# Mutating a minibinder against RuvA

Our target was the Holliday junction branch migration complex subunit RuvA, from a Tissierellia bacterium.

Target sequence: MIAFIRGKIVEIGQDHVVIDKAGIGLQVYLNQRDLAGFDEEEATIFTELIVREEELSLYGFLEPMDREIFQRLQRVSGIGVKTALGILSIYSGQEIINFIIEENQVLLTKAPGIGKKTASRMILELKDSFIKDYGLMDLVKDEGSEARQELHEALLSLGYGGGEIARASKELDLELPLEQLLRLALSRLVK

Starting binder: NKKKKKKEMKFFLKKVREMIEQFKKNGITEESLALIEQFGEIAEKLFGKEGYEKFLKILEEVQ

Backbone model:
Amino acid sequence: MIAFIRGKIVEIGQDHVVIDKAGIGLQVYLNQRDLAGFDEEEATIFTELIVREEELSLYGFLEPMDREIFQRLQRVSGIGVKTALGILSIYSGQEIINFIIEENQVLLTKAPGIGKKTASRMILELKDSFIKDYGLMDLVKDEGSEARQELHEALLSLGYGGGEIARASKELDLELPLEQLLRLALSRLVK
Amino acid sequence: NKKKKKKEMKFFLKKVREMIEQFKKNGITEESLALIEQFGEIAEKLFGKEGYEKFLKILEEVQ
């Protein structure tokens, strides 16, 4: 799996960028929110490869949480690639997490292609796993919550998923420096 | 559906061949070799041994 692509931006289109990677232009579709502020000569873009009968496409995100949520959204019945990208054009991955945990159907239905039934299905299918995987990041009064969030974001940036990050981070002494936390978590993930 | 999966594999391998041909045209580097290897791993993960064997055949043919 291609978790991210780093390279020189050689084209900015209406729904994509083209990245020069080793002398090849890789077309990466971005959501409109990321594209609207995009003005970089070089970038690291977190990607998801979509393989279908007549499609081999890279979808990209400037934030690794957004790529993770893009993947999670597509597991909901009735949400495909286009719909998931459309949701992330309106909301960040963090906002979507919050709305799911809070069961905020009103804000979810504001996204294109999301009606009441789909919003209910998103909440039903995602809430428990989102609480499990992301709920601890809301404990800002705990000194460990900052370290856990930093560790989570760093591992996301390396291409790991939220569930496996939560498992690899279990029982770690969060008073350790981030570098040691990363080393320990990576040893559990890489094996 | 085996027919759908076979079409996906055919299209995937067509695109991989195009990528490898472009890398060879531009000169093979350590970075391009790493990317080619990643697509071999993807071929096996998505399509099993058949996918990987066909990927290897593409490498041989493009050489």
């Amino acid at each position: 799996m291609i978790a991210f692509i780093r390279g020189k931006i050689v084209e900015i289109g209406q729904d994509h960028v083209v990245i020069d990677k080793a002398g090849i232009g890789l077309q990466v579709y971005l959501n409109q929110r990321d594209l609207a502020g995009f003005d970089e000569e070089e970038a690291t873009i977190f990607t998801e490869l979509i393989v279908r009968e007549e499609e081999l496409s890279l979808y990209g995100f400037l934030e690794p949480m957004d790529r993770e949520i893009f993947q999670r959204l597509q597991r909901v019945s009735g949400i495909g690639v286009k719909t998931a990208l459309g949701i992330l054009s309106i909301y960040s991955g963090q906002e979507i997490i919050n709305f799911i945990i809070e069961e905020n159907q009103v804000l979810l239905t504001k996204a294109p292609g999301i009606g009441k039934k789909t919003a209910s299905r998103m909440i039903l299918e995602l809430k428990d796993s989102f609480i499990k995987d992301y709920g601890l990041m809301d404990l800002v009064k705990d000194e460990g919550s900052e370290a856990r969030q930093e560790l989570h974001e760093a591992l996301l940036s390396l291409g790991y998923g939220g569930g496996e990050i939560a498992r690899a981070s279990k029982e770690l002494d969060l008073e350790l420096p981030l570098e040691q936390l990363l080393r320990l978590a990576l040893s559990r993930l890489v094996k | 559906n085996k027919k759908k999966k076979k079409k996906e594999m055919k299209f995937f391998l067509k695109k991989v061949r195009e990528m490898i041909e472009q890398f060879k045209k531009n000169g093979i580097t350590e970075e391009s070799l790493a990317l080619i290897e990643q697509f071999g791993e993807i071929a096996e993960k998505l399509f099993g041994k058949e996918g990987y064997e066909k990927f290897l055949k593409i490498l041989e043919e493009v050489q």

Every structure here was predicted, and every change in binding was computed from those structures rather than measured.

## Round 1: Met19Lys

We began in the binder's first helix with Met19Lys, and computed binding went down. The methionine had only grazed the target's Ile24, yet with lysine the binder could no longer be placed reliably. So light a contact hardly explains that, though a charge may have been unwelcome in nonpolar surroundings. The starting design remained our baseline, the best design so far.

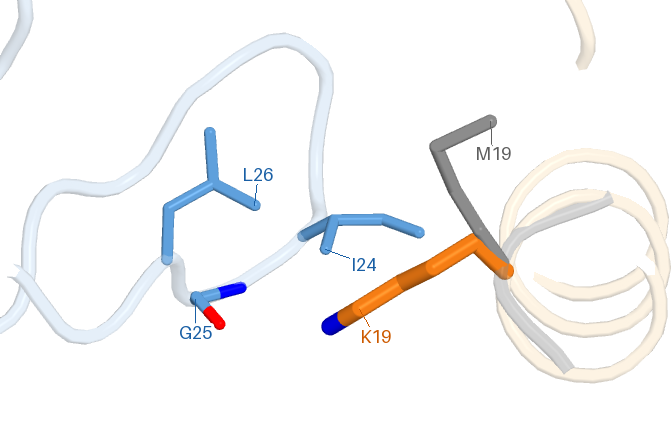
Met19Lys, overlaid on the earlier design's pose near target Ile24, Gly25 and Leu26, with the old side chain gray, the new one orange and target residues blue. Throughout, dashed lines are the polar contacts of just the one model drawn; the text follows the consensus of the predictions, so the two can differ.

## Round 2: Asn26Leu/Leu35Phe

Next came Asn26Leu/Leu35Phe, one mutation in each helix, and predicted affinity increased. The binder's Asn26 had hydrogen-bonded to the backbone of target Gly23; leucine gave up that bond and rested against Gly23 and Ile24. In the second helix, Leu35 had just brushed target Ile2, whereas phenylalanine lay against the target's Ile2, Lys21 and Leu26. Broader nonpolar contact was the likely benefit, although we cannot divide the credit. Both mutations entered the baseline.

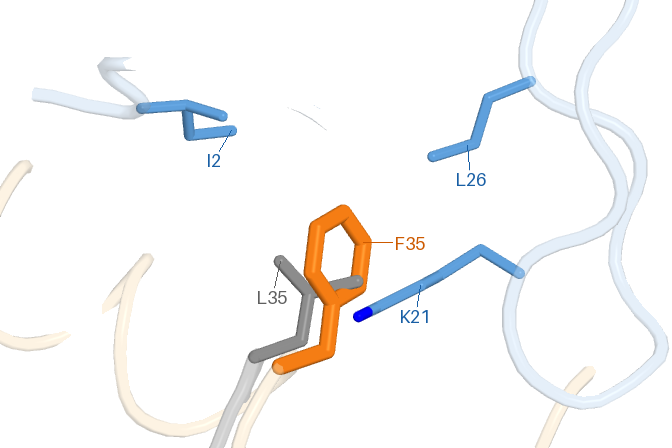
Leu35Phe beside the target's Ile2, Lys21 and Leu26.

## Round 3: Phe39Trp

With Phe39Trp, in the second helix, the modelled interaction got stronger. Phenylalanine had reached only Ile2 on the target, while the larger indole also met Leu49 and Leu56. The salt bridge from binder Glu31 to target Lys21 dropped out of this model, so covering more of that hydrophobic patch apparently outweighed the loss. Trp39 was carried forward.

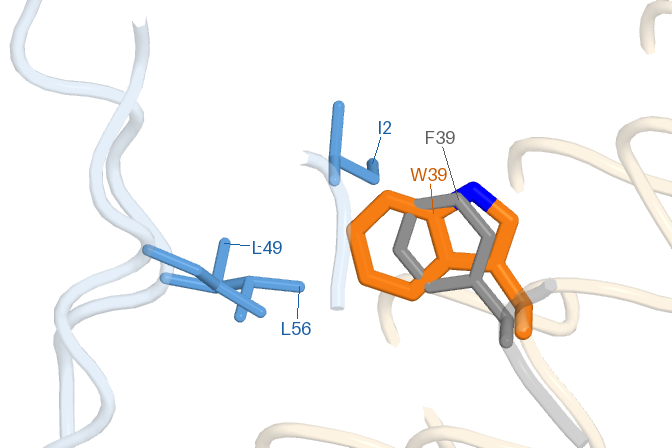
Phe39Trp with target residues Ile2, Leu49 and Leu56.

## Round 4: Glu8Met/Ile42Ala

Glu8Met/Ile42Ala outperformed the baseline in silico. In the first helix, methionine kept the glutamate's contacts with target Arg52 and Glu53 and added Val51. In the second, Ile42 had leaned on target Met1 and Ile2, while alanine merely skimmed Met1 and Leu49. Perhaps it helped to remove a negative charge near Glu53, or perhaps alanine made room for the binder's Trp39. The mutations arrived together, and both were kept.

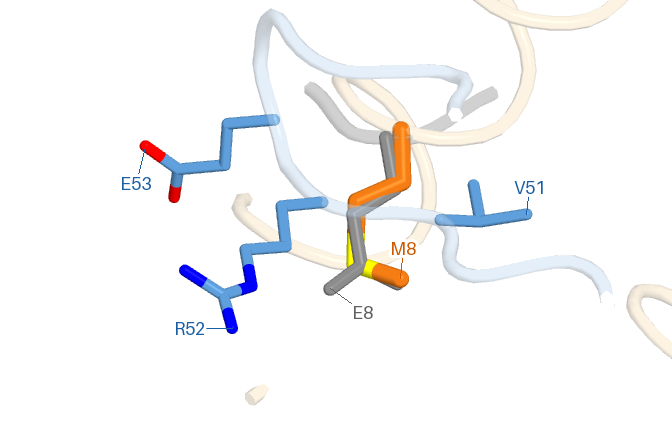
Glu8Met alongside target Val51, Arg52 and Glu53.

## Round 5: Trp39Phe/Ala42Ile

Trp39Phe/Ala42Ile restored two starting residues, and predicted affinity decreased. Isoleucine settled against target Met1, Ile2 and Leu49, and binder Leu46 picked up target Val51. Position 39, however, lost its reach to Leu49 and Leu56. Read alongside round 3, this suggests that the tryptophan was worth more than the contacts gained. We kept Trp39 and Ala42.

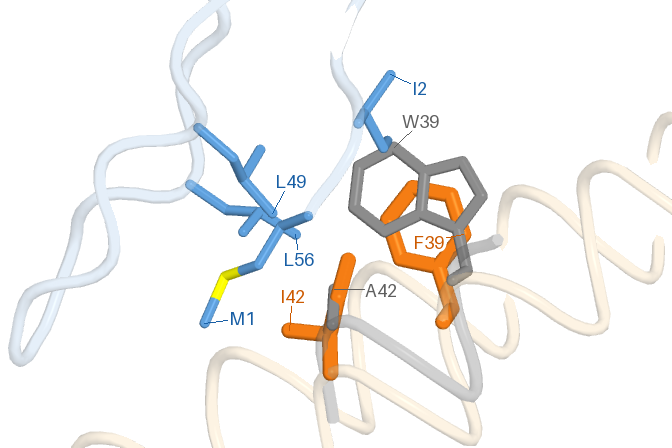
Trp39Phe/Ala42Ile with the target's Met1, Ile2, Leu49 and Leu56.

## Round 6: Lys15His

Back in the first helix, Lys15His was expected to hurt binding. Both side chains lay against target Leu56, so the contacts alone don't tell us why. One possibility is that lysine's long, flexible hydrocarbon stem fitted the leucine better than a short, polar ring could. Lys15 stayed.

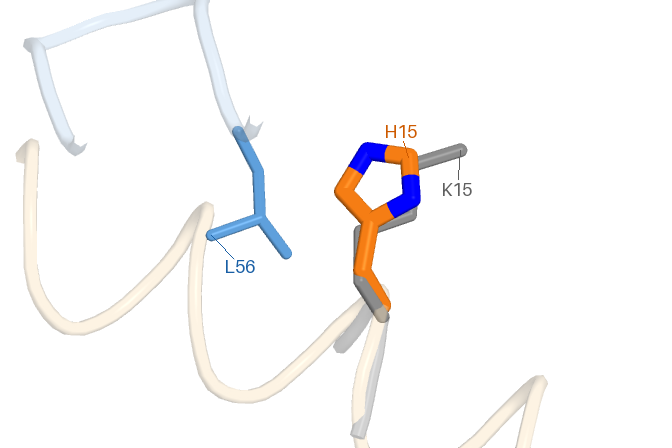
Lys15His next to target Leu56.

## Round 7: Glu31Trp/Trp39Met

After Glu31Trp/Trp39Met, both in the second helix, computed binding went down sharply. In the baseline, Glu31 touched target Ala22 and once again formed its salt bridge with Lys21, while Trp39 covered Ile2, Leu49 and Leu56. The variant had no dependable bound arrangement to inspect. Losing the charge pair, losing the broad ring or adding bulk at position 31 could each have contributed, and the baseline stood.

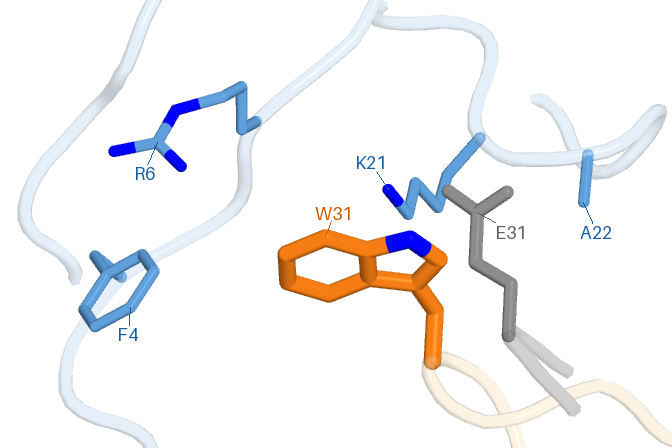
Glu31Trp near target Phe4, Arg6, Lys21 and Ala22.

## Round 8: Phe12Leu/Gln22Arg

The first-helix pair Phe12Leu/Gln22Arg underperformed in silico. Phe12 had spanned the target's Val51 and Leu56, and the smaller leucine retained only Leu56. Arginine, like the glutamine before it, sat against target Ile24. The lost valine contact is a tempting explanation, but the new charge may have mattered too. Neither mutation was kept.

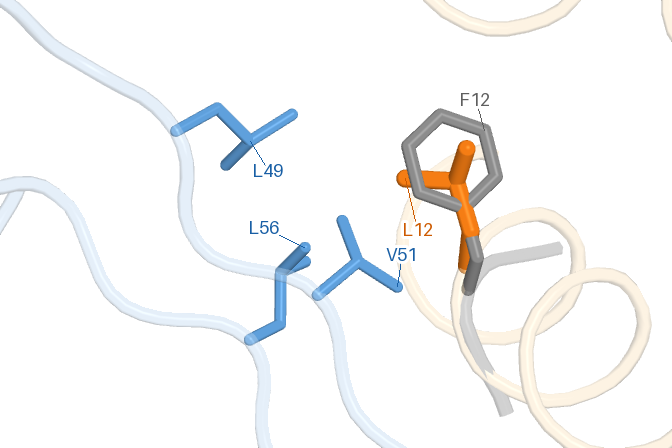
Phe12Leu with target Leu49, Val51 and Leu56.

## Round 9: Phe11Tyr/Phe35Tyr

Phe11Tyr/Phe35Tyr added a hydroxyl to each of two rings, and the modelled interaction got much weaker. Phe11 had lain along the target from Glu53 to Leu56, and Phe35 against its Ile5, Lys21 and Leu26. With the tyrosines, the binder's placement became uncertain. A buried hydroxyl needs both space and a hydrogen-bond partner, and at least one site may have failed to provide them. Both phenylalanines remained.

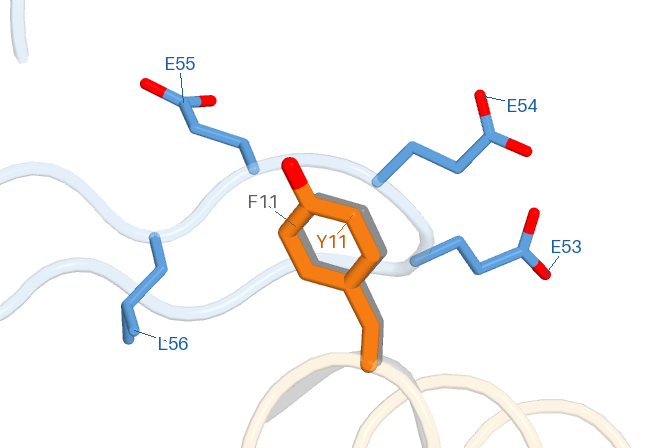
Phe11Tyr beside target Glu53, Glu54, Glu55 and Leu56.

## Round 10: Phe23Tyr

Then came Phe23Tyr, in the first helix, and computed binding went up. The ring still rested on target Ala22 and Ile24, and the residue now also hydrogen-bonded to the backbone of target Lys21. Notice that this was the same chemical change as in the previous round. Here the hydroxyl seems to have found a partner without disturbing the packing, and Tyr23 joined the baseline.

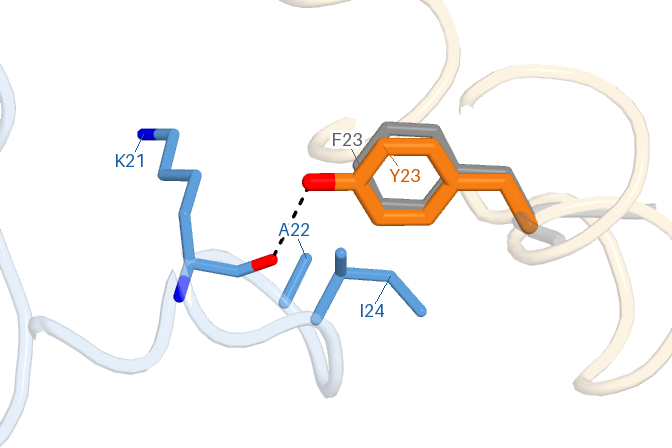
Phe23Tyr with the target's Lys21, Ala22 and Ile24.

## Round 11: Gln22Leu/Tyr23Phe

With Gln22Leu/Tyr23Phe, predicted affinity decreased steeply. Leucine touched target Ile24 as glutamine had, and phenylalanine kept the contacts with Ala22 and Ile24, but the hydrogen bond to Lys21 was gone. That fitted what we had just learned about the hydroxyl, although leucine may have added to the cost. The baseline held on to Gln22 and Tyr23.

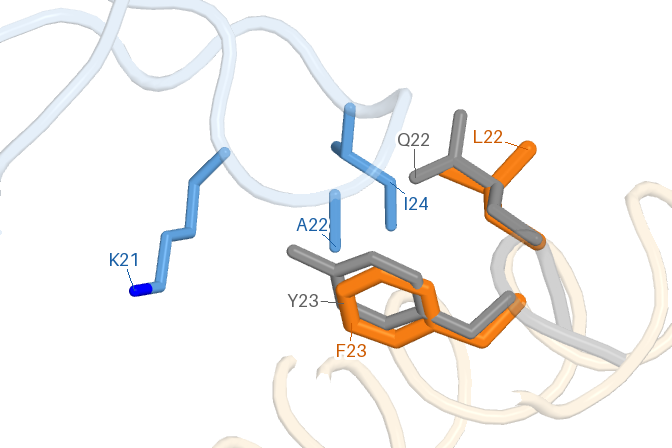
Gln22Leu/Tyr23Phe near target Lys21, Ala22 and Ile24.

## Round 12: Ser32Phe

Ser32Phe, in the second helix, was expected to hurt binding badly. Serine had made only glancing contact with target Ala22, and phenylalanine found no lasting partner on the target. Meanwhile the binder's Gln22 and Leu26 both came away from target Ile24, and its Tyr23 lost the backbone hydrogen bond. The bulky ring probably pushed this end of the interface out of position, so the serine was retained.

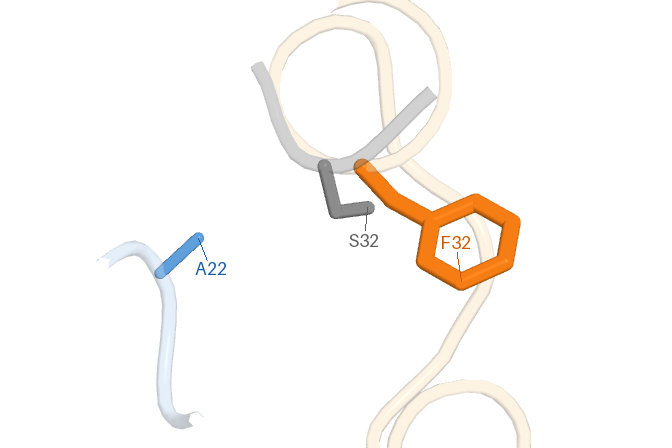
Ser32Phe and the target's Ala22.

## Round 13: Leu26Tyr/Glu31Met

Leu26Tyr/Glu31Met underperformed in silico by a wide margin. The binder's Leu26 had nestled against target Gly23 and Ile24, while Glu31 paired with Lys21 and touched Ala22. No trustworthy complex emerged for the variant. As in round 7, a large drop accompanied the removal of Glu31, but again a second mutation came with it, and tyrosine may simply have been too large. The baseline was unchanged.

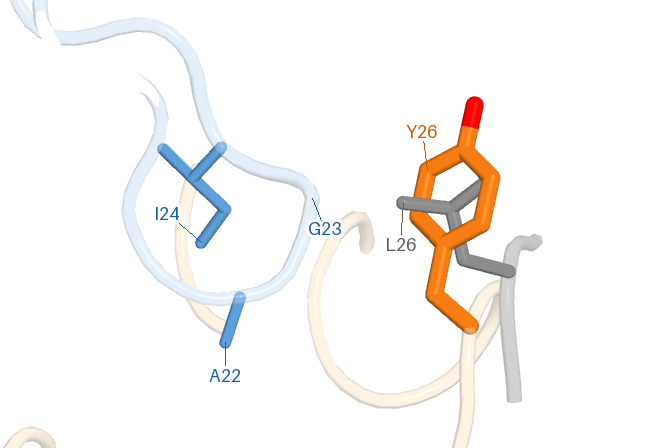
Binder mutation Leu26Tyr beside target Ala22, Gly23 and Ile24.

## Round 14: Lys4Arg/Leu46Ile

Lys4Arg/Leu46Ile left computed binding about where it was. Early in the first helix, arginine kept lysine's contact with target Glu53 and added a salt bridge to it. In the second, isoleucine met target Met1 just as leucine had. Salt bridges exposed to water often contribute little, which may have been the case here, or the two mutations may have offset each other. Neither was adopted.

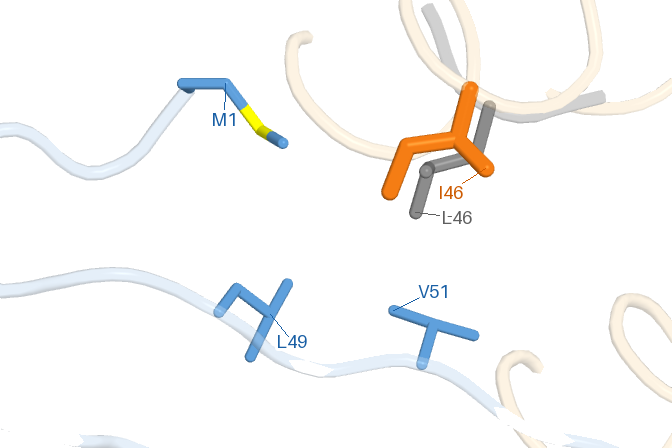
Leu46Ile with target Met1, Leu49 and Val51.

## Round 15: Phe12Gln

Phe12Gln made the modelled interaction far weaker. The ring had covered Val51 and Leu56 on the target's strands, and with glutamine it was unclear where the binder would sit. A polar amide is a poor partner for such side chains. Together with round 8, this suggests a preference for a large hydrophobic residue here, and Phe12 stayed.

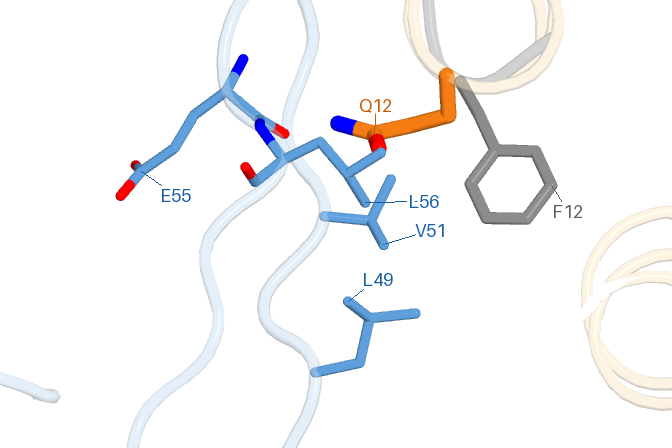
Phe12Gln, overlaid on the earlier design's pose, with target Leu49, Val51, Glu55 and Leu56.

## Round 16: Phe11Glu

One position away, Phe11Glu brought a large decrease in predicted affinity. Phenylalanine had stretched across target Glu53, Glu54, Glu55 and Leu56, whereas glutamate made no persistent contact, plausibly because that acidic stretch repelled it. Other contacts went too: binder Lys7 with target Glu53, binder Phe35 with target Ile2, and binder Trp39 with target Leu56. We kept Phe11.

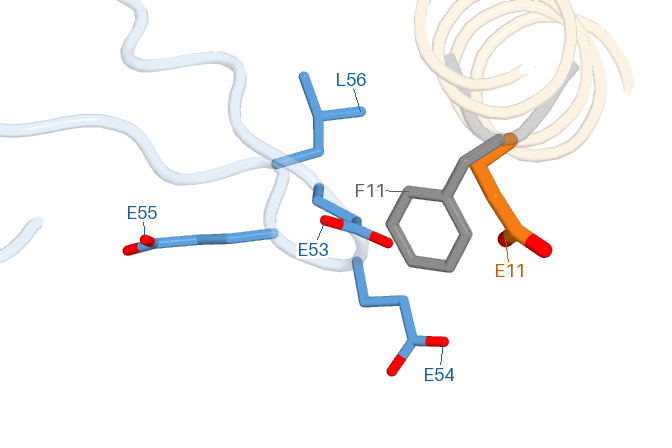
Phe11Glu alongside the target's Glu53, Glu54, Glu55 and Leu56.

## What this target wants from a binder

The best design overall was the baseline from round 10, carrying Glu8Met/Phe23Tyr/Asn26Leu/Leu35Phe/Phe39Trp/Ile42Ala. It far outperformed the start in silico, and its interface was predicted with confidence.

Final binder: NKKKKKKMMKFFLKKVREMIEQYKKLGITEESLAFIEQWGEAAEKLFGKEGYEKFLKILEEVQ

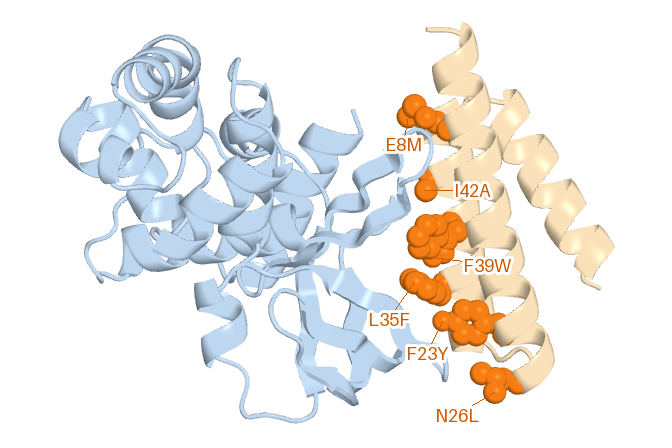
The final complex, with the target pale blue, the binder pale orange and side chains that differ from the start as orange spheres.

So what should you take away? The predictions favored broad aromatic side chains over the target's hydrophobic surface: binder Phe12 on Val51 and Leu56, Trp39 on Ile2, Leu49 and Leu56, and Phe35 around Ile2, Ile5, Lys21 and Leu26. Along the target's acidic stretch they favored Phe11, with binder Lys4, Lys7 and Met8 meeting Glu53, and lysine over histidine at position 15, against Leu56.

Around target Lys21 to Ile24, they favored binder Tyr23, which combined packing with a backbone hydrogen bond. The binder's Gln22, Leu26 and salt-bridging Glu31 accompanied it, with a small serine at position 32. Remember that Met8, Leu26, Phe35 and Ala42 entered the binder in pairs, and Glu31 was never changed alone, so their individual worth is less certain.

Finally, the predictions argued against lysine at binder position 19, an acid at 11, a polar amide at 12, a bulky ring at 32, and tyrosines at 11 and 35 together.